The target is an ester cyclase from Chloroflexota: MFDLPHSSGAEAVSLEENKAVVRRYREIYNTNQLDQLGEVLAADFTPHTLLPNVPRTLEGIKMVHQGTLAAFPDLRTTTEDLIAEGDKVAERWTQNMTHTGIAMFGAPAGSGKKIKTTGISIYRIANGKIVEHWANMDFVSVLQQIGAMPSPG

The starting nanobody, numbered sequentially along its chain: EVQLVESGGGLVQPGGSLRLSCAASRFTVIDYTVYWVRQAPGKGLEWVSEIGAKSGTTKYPDSVKGRFTISRDNAKNTLYLQMNSLRPEDTAVYYCAALPSDDDPFSPYIPYYRGQGTLVTVSS

Structure prediction before any mutation:
């Protein structure tokens, strides 16, 4: 039987458990083990930040990720911060990738551009699983780095 | 739901040829940019051919240029990859994949449609 630390009580344990769910989610994505997303995503999971023509479902998220990976096979997302409060976790992240694959974001296939971008995702956790997801990324920087928009001088 | 089904993989000796097929359903192939991509054991995805939507313009990386030819048959809604002068390095699972050509190219959330793949093994 393990004693739990008493430094912040049951709320701090719940917040750390919520962060662990997001860490597992990121690990599944980074290792392209998308068939394991059911461990961390609820059956009625709702991804809010997608184009209208992408299903707001687990399958829609897989489609987008697989496309990104087909353009950027070395894609790696690093979690920089996790902040938990109530039933939400905010993740600040960095993506590094090289455009060696299919055409994407206005660039021809295999452009060779090396890209670093950042973003923030917010996850709502219920019953140990992610039920909702919002994300924003610095996409203008991606377009500049891939050569689709002018770069700052 | 859009589906892509690859076929035509198999075992072939170095220097041989294979023709892969990709049957598409629930979309018209001329409205999409279509790719053949491959994944060798323990390696990442590598694109090996592209055919532009309406233009039909084809592109290839240097690793396969002159040996591989992508084509499509609009009447059969099917894409093909003719692979000639095959080498052991061409051993991989081959996937056909489609991206909508009409979507805003300046969106981070572009849908990617891909089949389950077909295995090509080049070995003596």

All structures here are modeled, so read every effect on binding as a prediction rather than a measurement.

## Leucine at 59, valine at 108

Is the p.Lys59Leu/p.Pro108Val variant predicted to bind more strongly or more weakly than the starting nanobody, our first parent sequence? Far more weakly.

Binder Pro108, in CDR3, rests against target Met137 and Phe139, while Lys59 in CDR2 only grazes the target. The variant has no reliable docked structure. Losing proline's rigid ring may loosen the loop, though either mutation could be responsible.

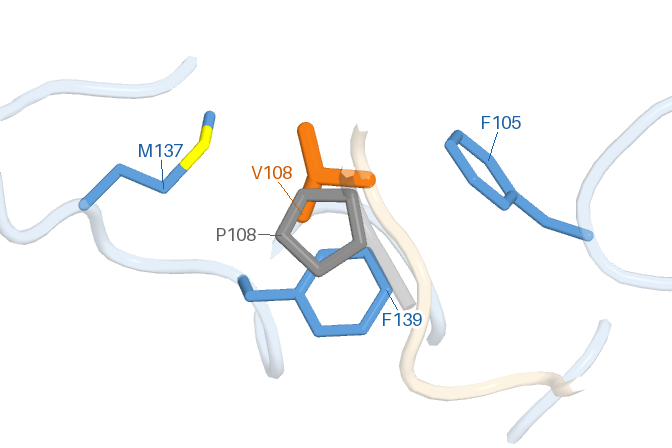
The p.Pro108Val site, old side chain gray and new orange, with target Phe105, Met137 and Phe139 in blue. The close-ups each come from a single predicted structure, whose polar contacts are dashed; a bond that most other predictions lack is treated as absent in the text.

## Tyrosines at 50 and 108

Can p.Glu50Tyr/p.Pro108Tyr out-bind the parent sequence? No, it is predicted to fall far short.

Binder Glu50 in CDR2 only brushes target Ala103 and Ala109. Bulky rings there and at 108 might crowd the interface, but no dependable pose emerges to confirm it.

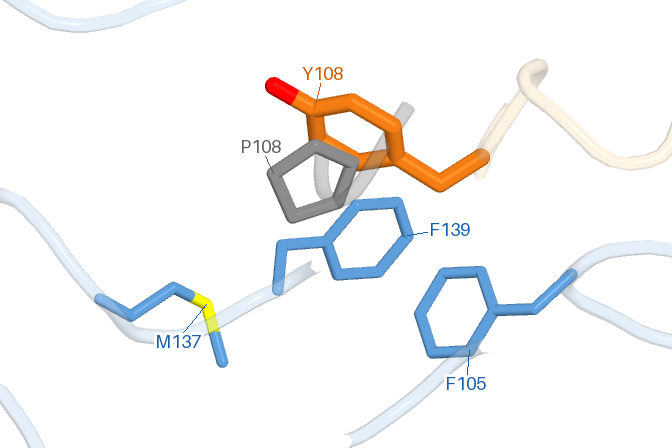
The p.Pro108Tyr mutation overlaid on the parent pose, near target Phe105, Met137 and Phe139.

## Smaller side chains in CDR1 and CDR3

Before p.Tyr35Thr/p.Leu99Val/p.Tyr109Leu/p.Ile110Ser goes on an order sheet, does it hurt binding? Yes, predicted binding suffers.

Binder Tyr35 and Leu99 meet target Ile102, and Tyr35 hydrogen-bonds to the target's Ala103 backbone. Binder Tyr109 covers target Thr49, Leu50 and Val64, while its neighbor Ile110 meets target Phe105. Shrinking all four plausibly sacrifices packing, although the variant's placement is uncertain.

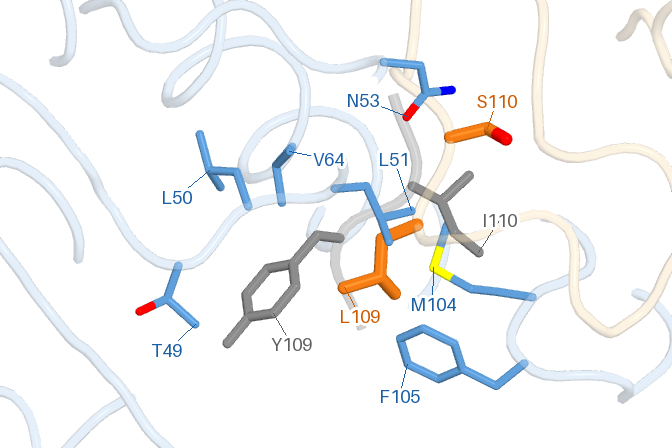
The p.Tyr109Leu/p.Ile110Ser pair overlaid on the parent pose, near target Thr49, Leu50, Val64 and Phe105.

## Aromatics at 107 and 112

Would p.Ser107Tyr/p.Tyr112Phe outcompete the parent sequence? Plausibly not; they look evenly matched in the models, and the parent stays.

Binder residue 107 touches target Leu51 either way. Binder Phe112 keeps tyrosine's contacts with target Gln66, Gly67, Ala70 and Ile102, and adds a backbone hydrogen bond to target Met63. The hydroxyl at 112 seems dispensable.

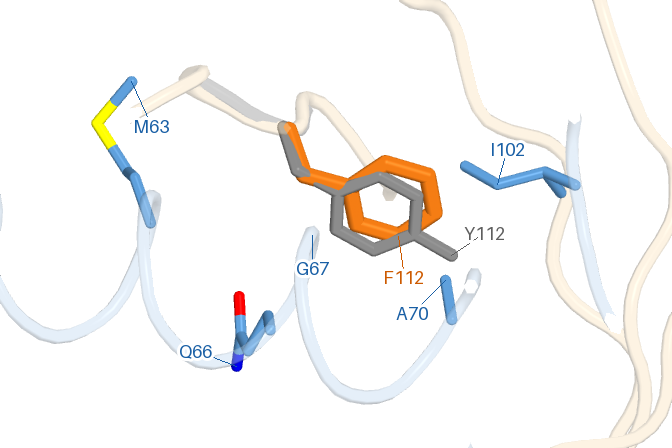
The p.Tyr112Phe site among target Met63, Gln66, Gly67, Ala70 and Ile102.

## Hydrophobic swaps in two loops

Which better describes p.Tyr35Ile/p.Pro105Met/p.Pro108Phe/p.Ile110Met: stronger than the parent sequence, or weaker? Much weaker, by prediction.

No convincing complex emerges. The new side chains are all greasy, but that may not compensate for removing two loop-stiffening prolines and the binder's Tyr35 hydrogen bond.

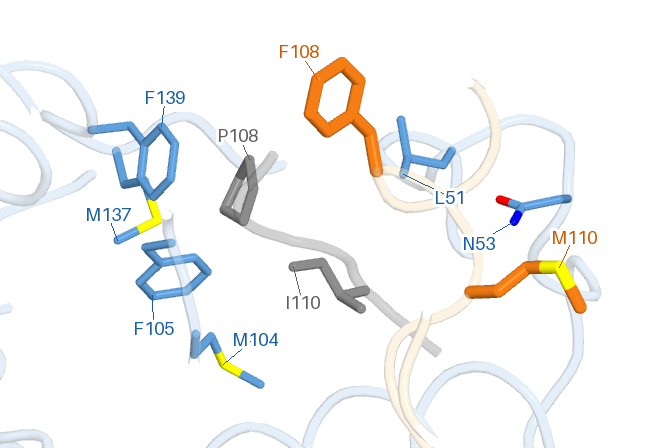
The p.Pro108Phe/p.Ile110Met pair overlaid on the parent pose, near target Leu51, Phe105, Met137 and Phe139.

## Valine at 99, methionine at 109

Can p.Leu99Val/p.Tyr109Met out-bind the parent sequence? Yes, it is predicted to, and both mutations carry forward.

Flexible, nonpolar Met109 in the binder keeps target Leu50 and Val64 and trades Thr49 for Leu51, which may suit this oily patch. Binder Val99 barely reaches target Ile102, and binder Ile110 loses target Phe105, so contacts alone don't explain the gain.

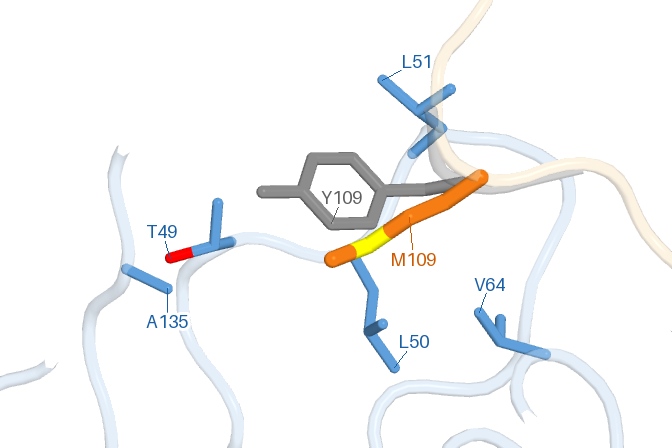
The p.Tyr109Met site beside target Thr49, Leu50, Leu51 and Val64.

## Lysine at 52, tyrosine at 109

Does p.Gly52Lys/p.Met109Tyr hurt binding? No, it is predicted to help, and this becomes the parent sequence.

The restored tyrosine lies against target Thr49, Leu51 and Val64. Binder residue 52 makes no lasting target contact before or after, but binder Lys59 gains a hydrogen bond to the target's Ala109 backbone. Lys52 might act indirectly through CDR2, though its effect is not isolated.

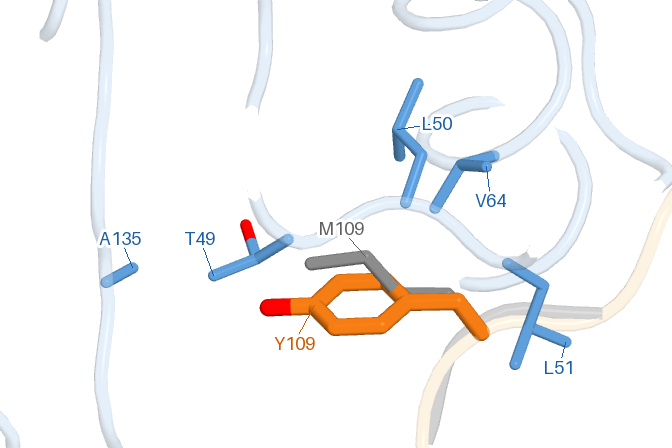
The p.Met109Tyr site beside target Thr49, Leu50, Leu51 and Val64.

## Phenylalanine at 50, asparagine at 109

Would p.Glu50Phe/p.Tyr109Asn outcompete the parent sequence? No, it is expected to lose heavily.

The variant cannot be placed with confidence. Small, polar asparagine is probably a poor partner for target Leu51 and Val64, and a ring at binder position 50 may again be too bulky.

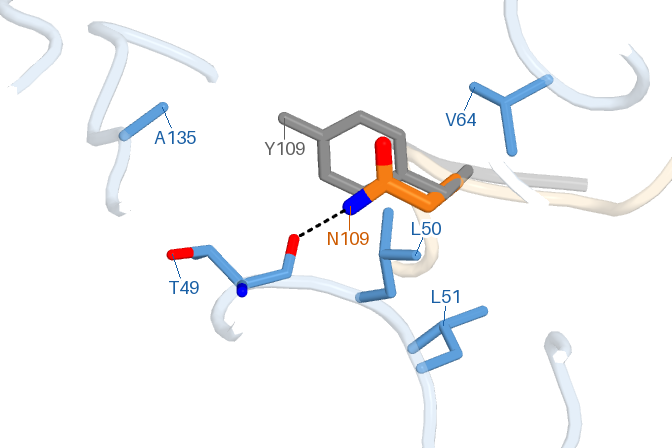
The p.Tyr109Asn site with target Thr49, Leu50, Leu51 and Val64.

## Histidine at 109, valine at 113

Is p.Tyr109His/p.Tyr113Val a stronger or weaker binder than the parent sequence? A weaker one, as modeled.

Binder His109 leaves tyrosine's patch and just skims target Met104, while Val113 gives up target Met63. Neighbors shift too: binder Ile110 picks up target Val54 and Met63, but binder Tyr112 loses target Gln66 and Gly67. Together, the two replaced tyrosines may help seat CDR3.

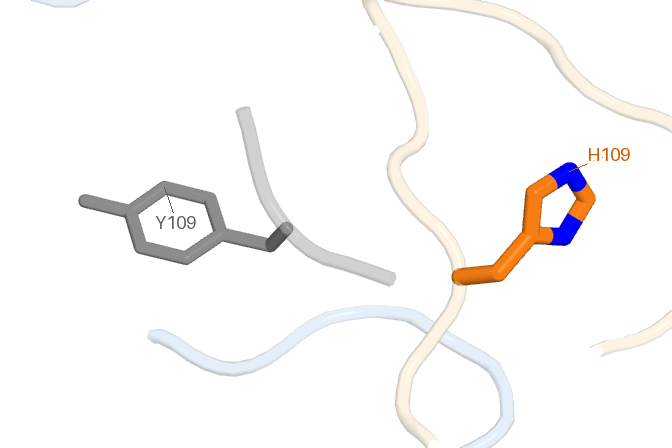
The p.Tyr109His site, with the parent overlaid on the variant's pose and no target residue close enough to draw.

## Four mutations along CDR3

Can p.Asp102Ala/p.Ser107Asp/p.Ile110Pro/p.Tyr112Phe out-bind the parent sequence? Yes, in the models it can, and all four mutations are kept.

Binder Phe112 retains tyrosine's partners and, along with Pro111, gains target Met63. Framework Trp47 adds target Ile102, though binder Tyr109 loses target Leu51. The binder's Ala102 has no stable contact, and Asp107 and Pro110 touch only lightly. Proline may stiffen the loop favorably, but no single mutation can claim the credit.

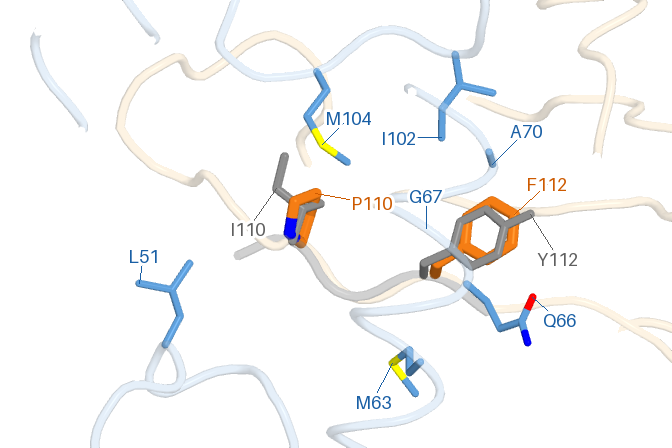
The p.Ile110Pro/p.Tyr112Phe pair with target Met63, Gln66, Gly67, Ala70, Ile102 and Met104.

## Asparagine at 111, valine at 112

Before anyone orders p.Pro111Asn/p.Phe112Val, does it hurt binding? Yes, predicted binding suffers badly.

Binder Pro111 presses on target Asn53 and Met63, which asparagine only brushes. Binder Val112 keeps target Gly67 and Ile102 but loses Met63, Gln66 and Ala70, suggesting it is too short to span that helical surface. New backbone hydrogen bonds from binder Pro105 to target Phe105 and Gly106 apparently cannot compensate.

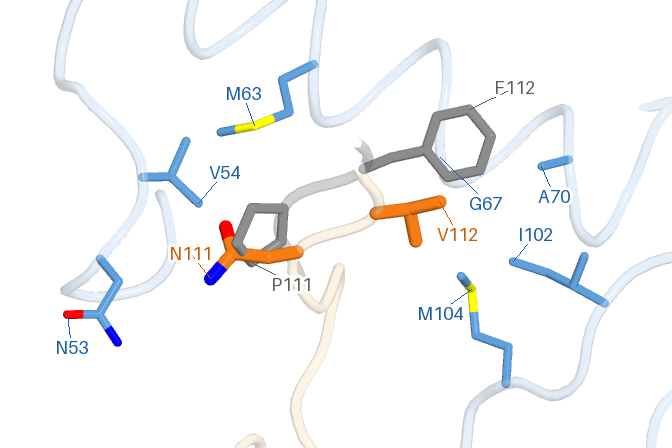
The p.Pro111Asn/p.Phe112Val pair with target Asn53, Met63, Gly67, Ala70 and Ile102.

## Polar residues at 105 and 108

Would p.Pro105Asp/p.Pro108Asn outcompete the parent sequence? No, the prediction is that it would lose.

Binder Pro108 now nestles among target Leu51, Phe105 and Phe139, and asparagine keeps only Leu51. Binder Asp105 loses its packing on target Gly106. Although binder Phe106 gains contacts, rigid, nonpolar rings seem to suit this surface better.

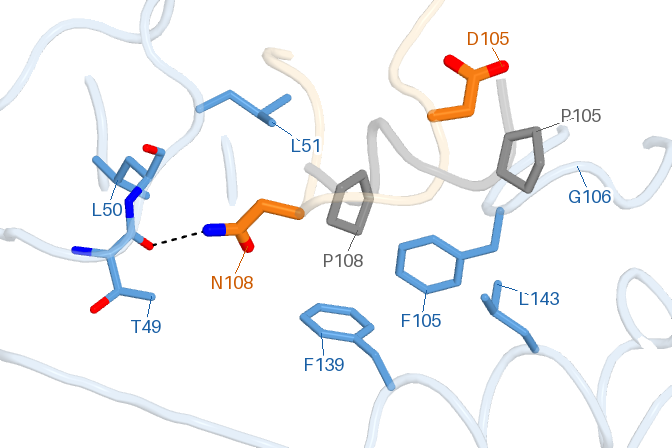
The p.Pro105Asp/p.Pro108Asn pair near target Leu51, Phe105, Gly106 and Phe139.

## Arginine at 108, tryptophan at 113

Is p.Pro108Arg/p.Tyr113Trp stronger or weaker than the parent sequence? Its computed binding is weaker.

Of proline's partners, binder Arg108 retains only target Phe139. Binder Trp113 holds target Met63 and adds Pro55. A charge in a hydrophobic patch looks the likelier problem, though tryptophan may contribute.

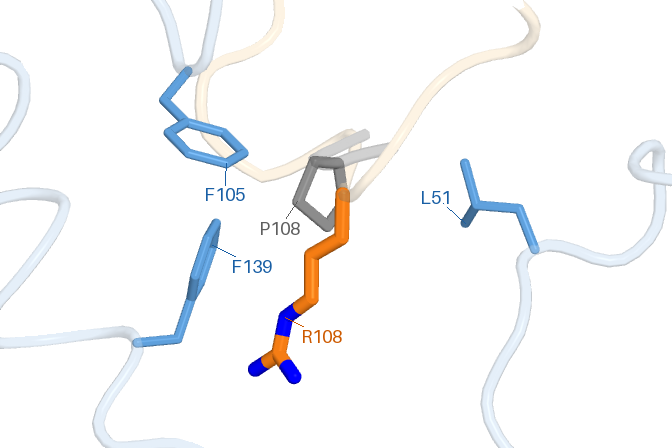
The p.Pro108Arg site with target Leu51, Phe105 and Phe139.

## Tryptophans at 104 and 113

Can p.Asp104Trp/p.Tyr113Trp out-bind the parent sequence? No, its predicted binding falls far short.

Binder Asp104 grazes target Gly106, whereas Trp104 finds no steady partner. Binder Trp113 still meets target Met63, but binder Pro111 no longer does. These modest changes don't fully explain so large a drop.

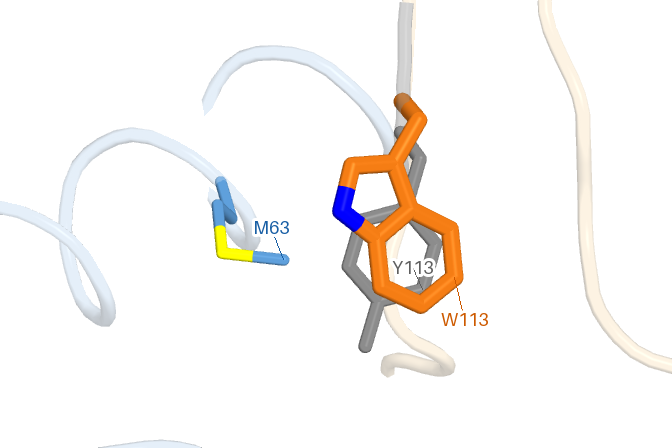
The p.Tyr113Trp site beside target Met63.

## Exchanging four aromatics

Does p.Tyr35Trp/p.Phe106Met/p.Tyr109Leu/p.Tyr113Arg hurt binding? Yes, it is predicted to do so severely.

The binder's three tyrosines engage target Ile102, Val64 and Met63, respectively, while its Phe106 skims target Leu143. Disturbing so many sites may undo the fit, but without a trustworthy pose the cause stays open.

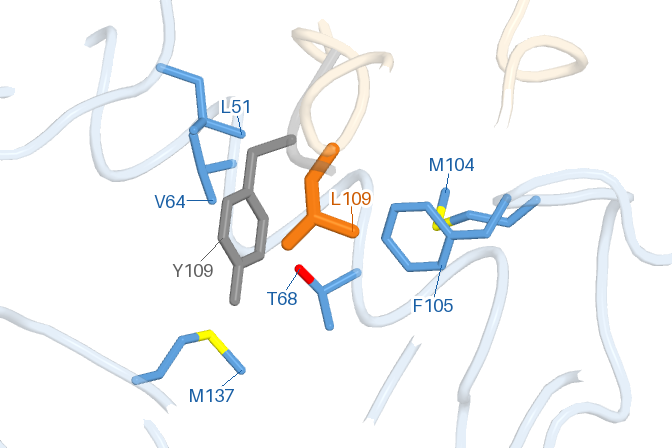
The p.Tyr109Leu site with target Leu51, Val64, Thr68 and Met104.

## What the predictions favor

The best design carries p.Gly52Lys/p.Leu99Val/p.Asp102Ala/p.Ser107Asp/p.Ile110Pro/p.Tyr112Phe and is predicted to bind far better than the start: EVQLVESGGGLVQPGGSLRLSCAASRFTVIDYTVYWVRQAPGKGLEWVSEIKAKSGTTKYPDSVKGRFTISRDNAKNTLYLQMNSLRPEDTAVYYCAAVPSADDPFDPYPPFYRGQGTLVTVSS

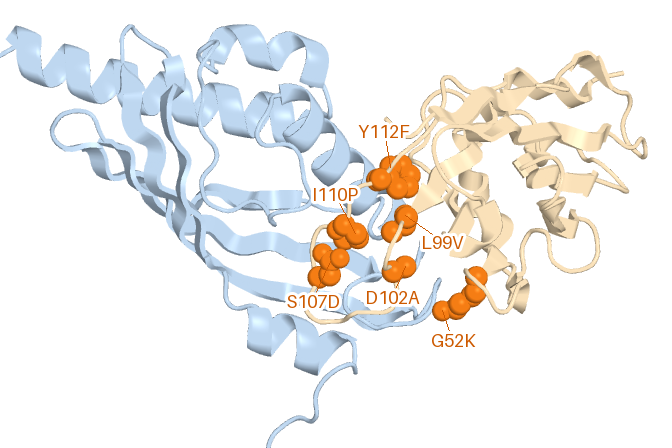
The final complex, target pale blue and binder pale orange, with side chains that differ from the start as orange spheres.

The predictions favor a CDR3 with a largely nonpolar contact face. That means compact Pro108 against target Leu51, Phe105 and Phe139, tyrosine or methionine at 109 against target Val64, and Pro111 and Tyr113 around target Met63. Binder position 112 wants an aromatic ring across target Gly67 and Ala70.

Outside CDR3, binder Tyr35 and Trp47 hold target Ile102, binder Leu45 meets target Leu69 and Ala70, and binder Tyr35 and Lys59 hydrogen-bond to the target backbone.

With the caveat that every mutation comes paired with others, the models argue against replacing binder Tyr35, Pro108 or Tyr113. They also disfavor aromatics at 50, leucine, asparagine or histidine at 109, and a small side chain at 112.